# Reading a nanobody interface on an N-acetyltransferase

The target is an N-acetyltransferase from Bacillota, or possibly one domain of it. Its site here spans a strand, the loop that follows and neighbouring helices.

Target sequence: MEFIHEENRVYIKDEQGELLAEITFPKETDHVCIDHTWVSEKLQGQGIASKLVQEVLKQCKAENLKIRATCSYAKTWFEKHPKEQNWYL

Starting nanobody: EVQLVESGGGLVQAGGFLRLSCELRGSTLSSKTMAWFRQAPGKEREFVAGMYTSTSYAEFVKGRFTISRDNAKSTVYLQMSSLKPEDTAIYFCARSKYNYDHFDEEDLDYWGRGTQVTVSS

Numbering runs sequentially along each chain, without an antibody scheme. The target offers strand residues T37 to V39, then E41, the loop from Q44 to G47, and helical residues including A49, S50, Y73, T76 and K80. The binder meets them mainly with CDR3, helped by CDR2 and the framework.

All structures and binding changes here are computed, and none is measured in a laboratory. Each step makes one replacement in the binder and compares it with the running best.

## Step 1: F103L

Q: Which way does F103L shift predicted affinity?

A: Sharply downward. In CDR3, F103 rests against target Q44 and shares a backbone hydrogen bond with it. With leucine, the binder cannot be placed reliably. The flat phenyl ring may supply a fit that a branched chain cannot.

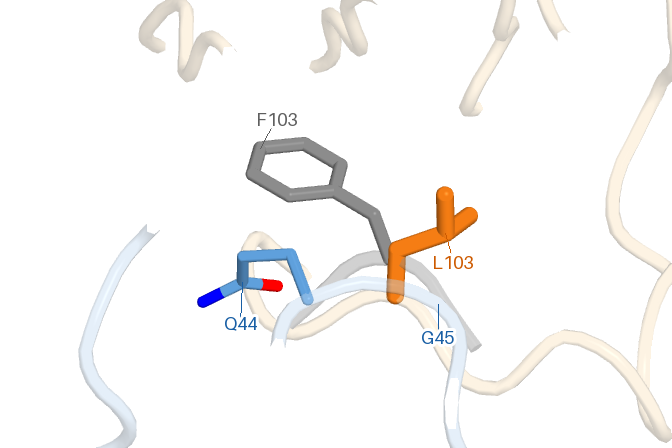
F103L beside target Q44 and G45, with the old side chain gray, the new one orange and target residues blue. Each close-up shows one of several predicted models, with close polar atoms joined by dashes; a bond that most other predictions lack is treated as absent in the text.

## Step 2: D109Y

Q: Is any binding penalty predicted from D109Y?

A: Yes, a penalty. CDR3's D109 forms a salt bridge with target K80, whereas neutral tyrosine finds no lasting partner. Binder D107 takes over the bridge but loses its packing against target Y73, and other contacts shift. The acid at 109 seems the better partner.

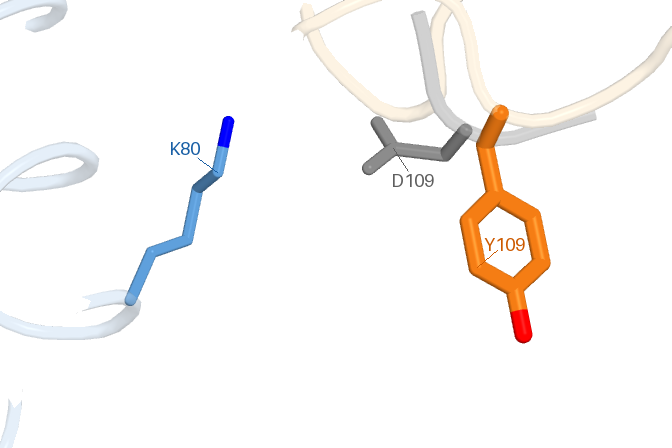
D109Y with target K80.

## Step 3: D104E

Q: Would D104E likely compromise the binder's modelled hold?

A: Yes, severely. CDR3's D104 hydrogen-bonds to the backbone of target G45, Q46 and G47. Glutamate keeps the charge, yet yields no dependable placement. Its extra carbon probably pushes the carboxylate out of register with the loop.

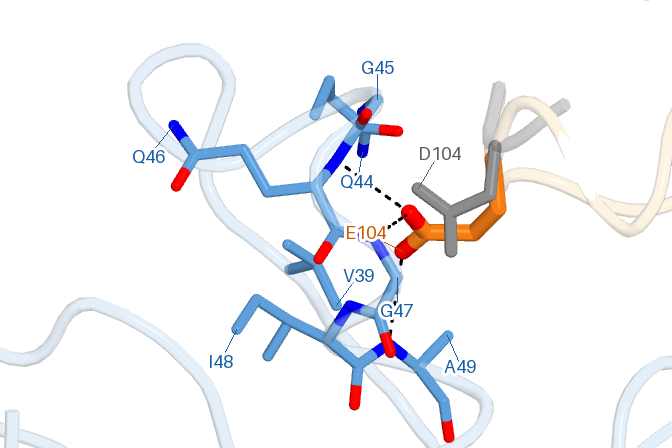
D104E beside the target loop from Q44 to G47.

## Step 4: E105P

Q: Where does predicted affinity move with E105P?

A: Upward. CDR3's E105 has no stable target contact, while proline nestles against target G45. Binder F103 gains a backbone hydrogen bond to G45, and binder Y98 trades its bond with target E79 for packing against K80. Proline may steady the turn. E105P joins the running best.

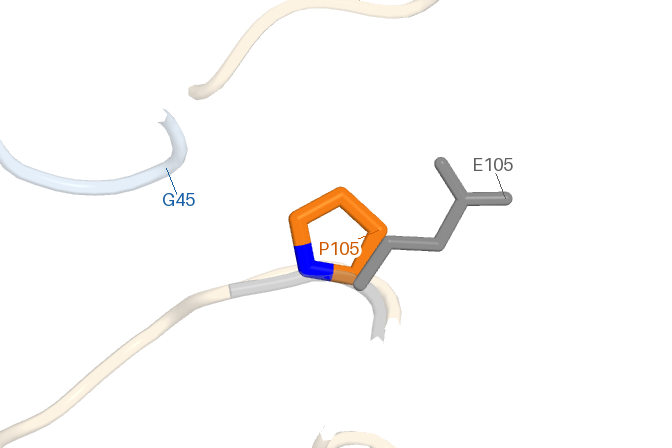
E105P with target G45.

## Step 5: D104Y

Q: Does D104Y carry a predicted binding cost?

A: Yes, a heavy one. Aspartate's hydrogen bonds to the target loop give way to an uncertain complex. A large neutral ring is presumably ill suited to a spot where a small carboxylate sits close to the backbone.

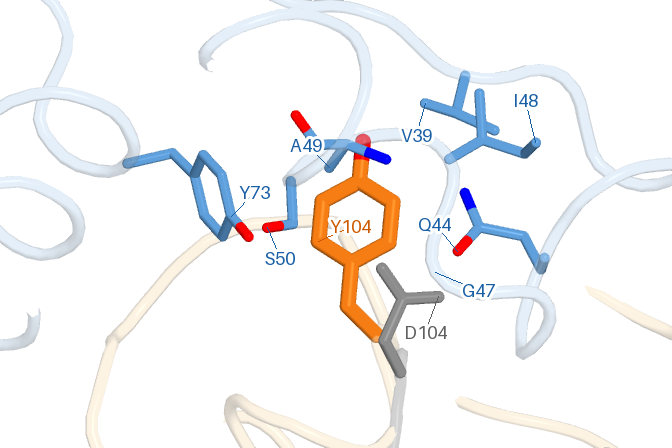
D104Y laid onto the earlier design's pose, near target Q44, G47, A49 and Y73.

## Step 6: Y98H

Q: Is Y98H expected to loosen the binder's grip?

A: Yes, it likely loosens. CDR3's Y98 lies against target T76 and K80, while histidine keeps only T76. The smaller ring probably covers too little of this helix.

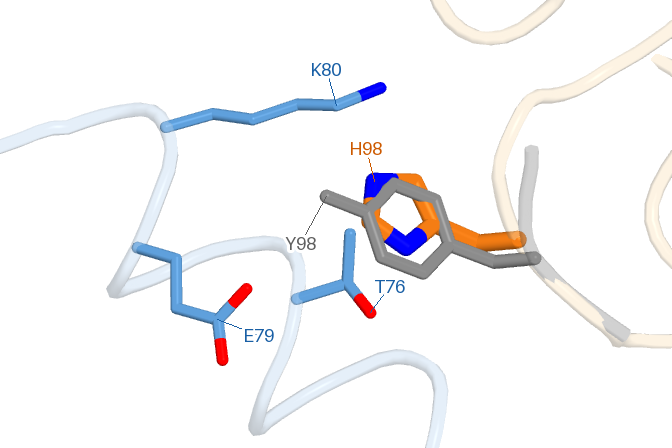
Y98H with target T76, E79 and K80.

## Step 7: D104N

Q: In which direction does D104N send computed affinity?

A: Steeply down. Asparagine nearly matches the shape of the loop-binding aspartate, but no convincing placement emerges. With glutamate and tyrosine also failing, the loop appears to need both short reach and negative charge, as a cluster of backbone NH groups would.

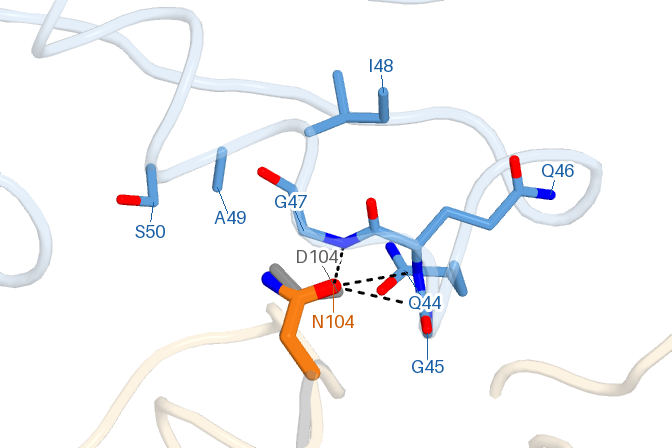
D104N beside target residues Q44 through S50.

## Step 8: F103H

Q: Any modelled binding penalty from F103H?

A: Yes, a large one. F103 touches target Q44 and makes backbone bonds with Q44 and G45. Histidine leaves the binder's position unresolved. Taken with leucine, this suggests that neither a nonpolar side chain nor an aromatic ring is enough by itself.

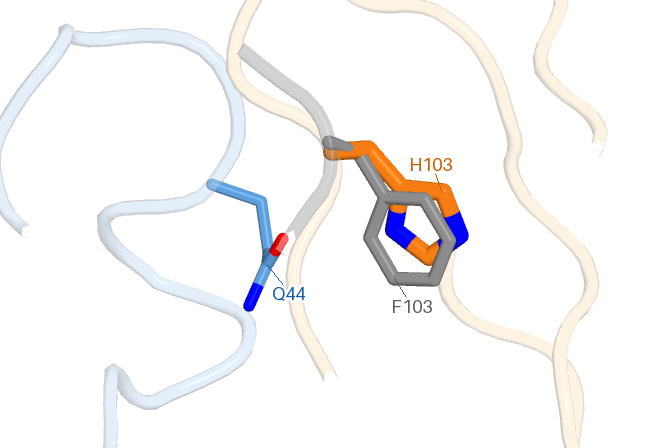
F103H with target Q44.

## Step 9: M34T

Q: Would M34T weaken the predicted hold?

A: Unlikely; the hold probably tightens. Neither methionine nor threonine at this CDR1 position touches the target consistently, so the contacts do not explain the gain. An effect on the nanobody's own packing is possible. M34T is carried forward.

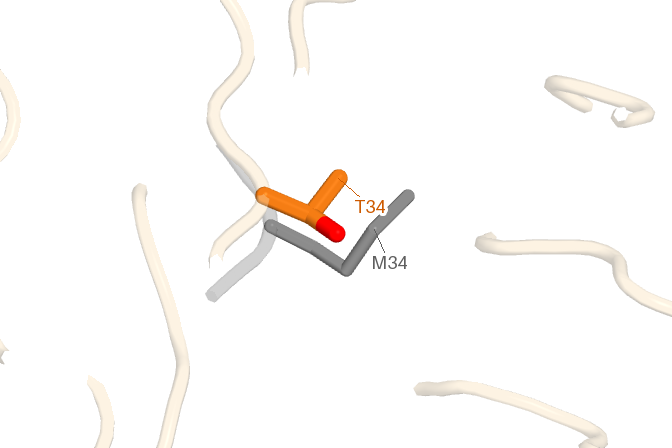
M34T, with no target residue close enough to be drawn.

## Step 10: D107Y

Q: How does predicted affinity respond to D107Y?

A: It falls a long way. In the running best, CDR3's D107 hydrogen-bonds to target Y73 and forms a salt bridge with K80. Tyrosine reaches more widely, touching target S50, Y73, W77, K80 and H81, with hydrogen bonds to S50 and W77. But both of aspartate's polar links vanish, binder E106 loses its bond to S50, and binder D104 stops packing against G45. The bulk apparently disturbs more valuable contacts than it adds.

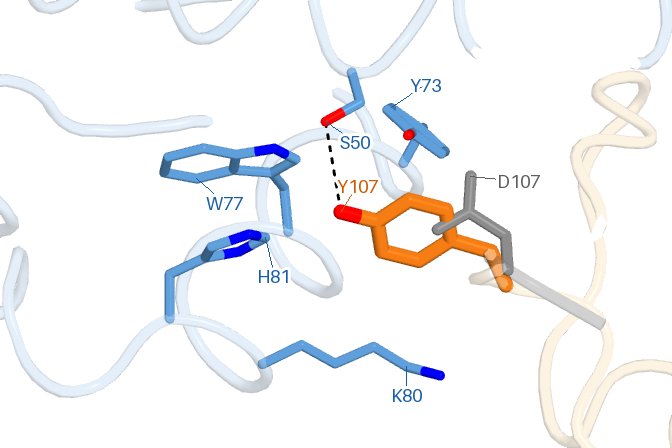
D107Y among target S50, Y73, W77, K80 and H81.

## Step 11: S56P

Q: Is there a computed binding penalty for S56P?

A: None; it brings a bonus. In CDR2, S56 touches target E41, and proline touches both E41 and Q44. The added surface and stiffer backbone may outweigh the loss of binder F103's backbone bond to target G45. S56P enters the running best.

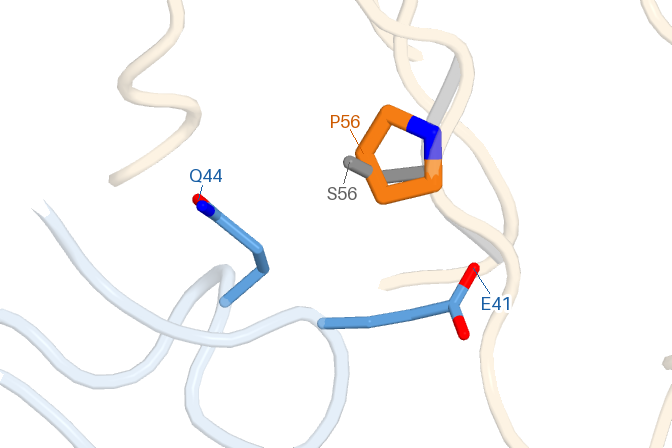
S56P with target E41 and Q44.

## Step 12: E106K

Q: Is E106K predicted to compromise the hold on the target?

A: Yes, it likely does. CDR3's E106 hydrogen-bonds to target S50. Lysine gives that up and merely grazes target K80, a like charge. The hydroxyl of S50 seems better served by a carboxylate.

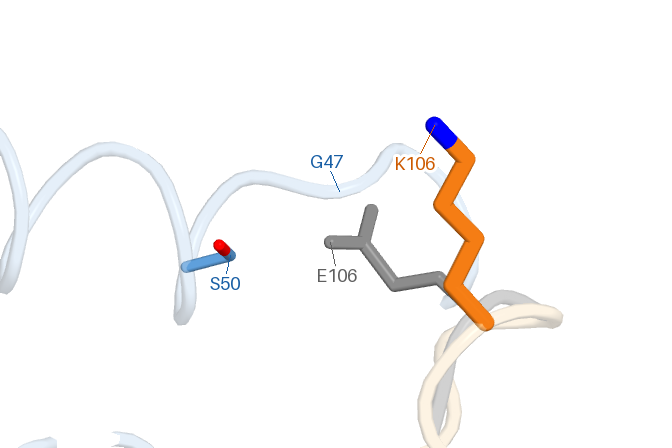
E106K with target G47 and S50.

## Step 13: Y57W

Q: Which way does Y57W move modelled affinity?

A: Far downward. CDR2's Y57 shares a backbone hydrogen bond with target E41. Tryptophan could in principle keep it, yet no trustworthy complex results. The larger ring may not fit, though that bond alone cannot explain the loss.

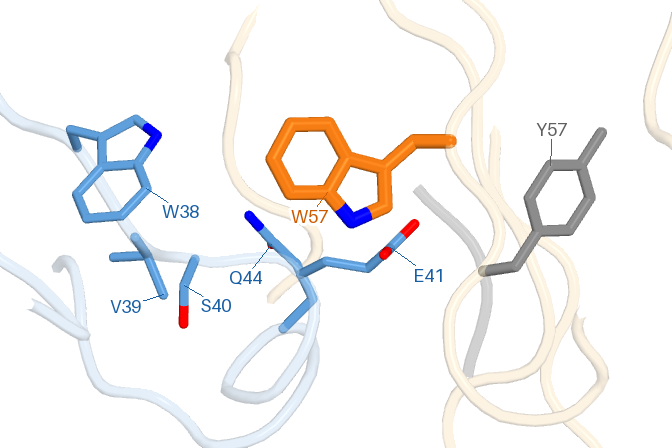
Y57W laid onto the earlier design's pose, near target W38, V39, E41 and Q44.

## Step 14: P56K

Q: Does P56K exact a predicted price in binding?

A: It does. Lysine keeps proline's contacts with target E41 and Q44 and adds a hydrogen bond to the backbone of V39, while binder F103 regains its bond to G45. However, binder F47 loses contact with target G45, and binder D101 loses its backbone bond to Q44. Since proline also beats serine, rigidity may be what counts.

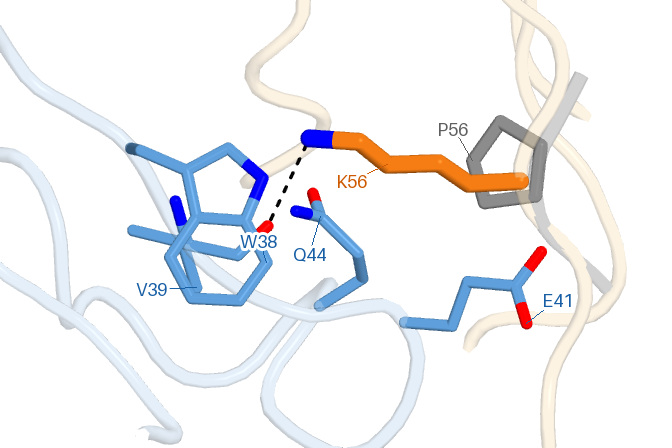
P56K with target W38, V39, E41 and Q44.

## Step 15: Y57E

Q: Would Y57E be expected to slacken the hold?

A: Yes, it likely slackens. The backbone bond to target E41 survives, so the contacts leave the drop unexplained. Glutamate may be repelled by E41. With tryptophan also losing, tyrosine may offer the best balance of size and neutrality.

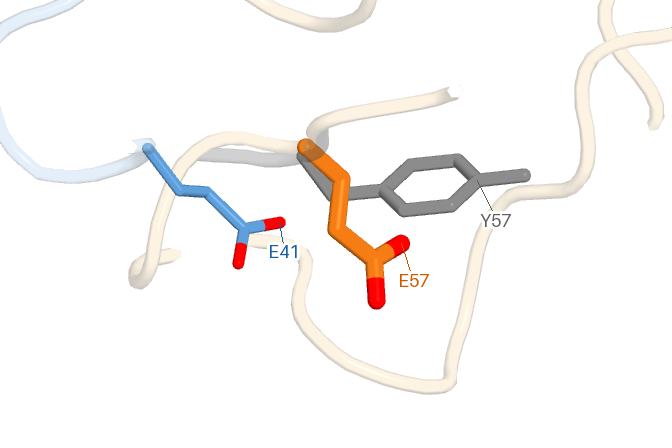
Y57E with target E41.

## Step 16: F103K

Q: What direction does predicted affinity take with F103K?

A: Strongly downward. Phenylalanine lies against target Q44 and makes a backbone bond to it, whereas lysine gives no reliable arrangement. Like leucine and histidine, this flexible, charged chain lacks the broad nonpolar ring that the position seems to require.

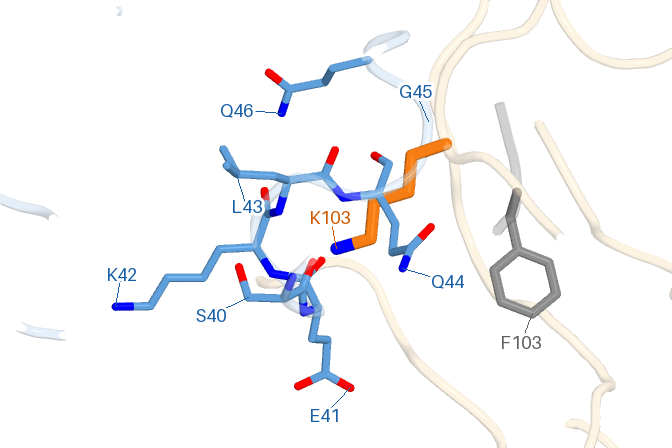
F103K laid onto the earlier design's pose, beside target residues S40 through Q46.

## The resulting design

The overall best is M34T+S56P+E105P. It is predicted to bind far better than the starting nanobody, and its interface is modelled with confidence.

Final sequence: EVQLVESGGGLVQAGGFLRLSCELRGSTLSSKTTAWFRQAPGKEREFVAGMYTSTPYAEFVKGRFTISRDNAKSTVYLQMSSLKPEDTAIYFCARSKYNYDHFDPEDLDYWGRGTQVTVSS

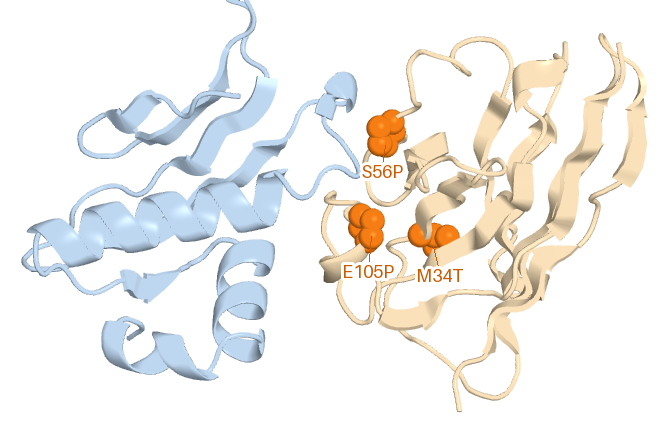
The whole final complex, with the target pale blue, the binder pale orange and side chains that differ from the start as orange spheres.

## What this target wants from a binder

The predictions favor a precise fit around the target loop from Q44 to G47. Binder position 104 wants aspartate against the loop's backbone, and 103 wants phenylalanine against Q44. Binder H102 spans target T37 to V39, A49 and Y73, while binder Y100 covers Y73 and T76, although neither is tested by replacement.

Along the target's helices, the predictions favor binder acids: E106 for S50, D107 for Y73 and D109 for K80. Tyrosine at binder 98 covers target T76 and K80. Near target E41, they favor tyrosine at binder 57, with framework K62 supplying an untested salt bridge.

The predicted gains come from prolines at binder 56 and 105, beside existing anchors, and from threonine at 34, away from the target. The predictions argue against even conservative changes at 103 and 104, tryptophan or glutamate at 57, and giving up the helix-facing acids, even for a side chain that touches more of the target.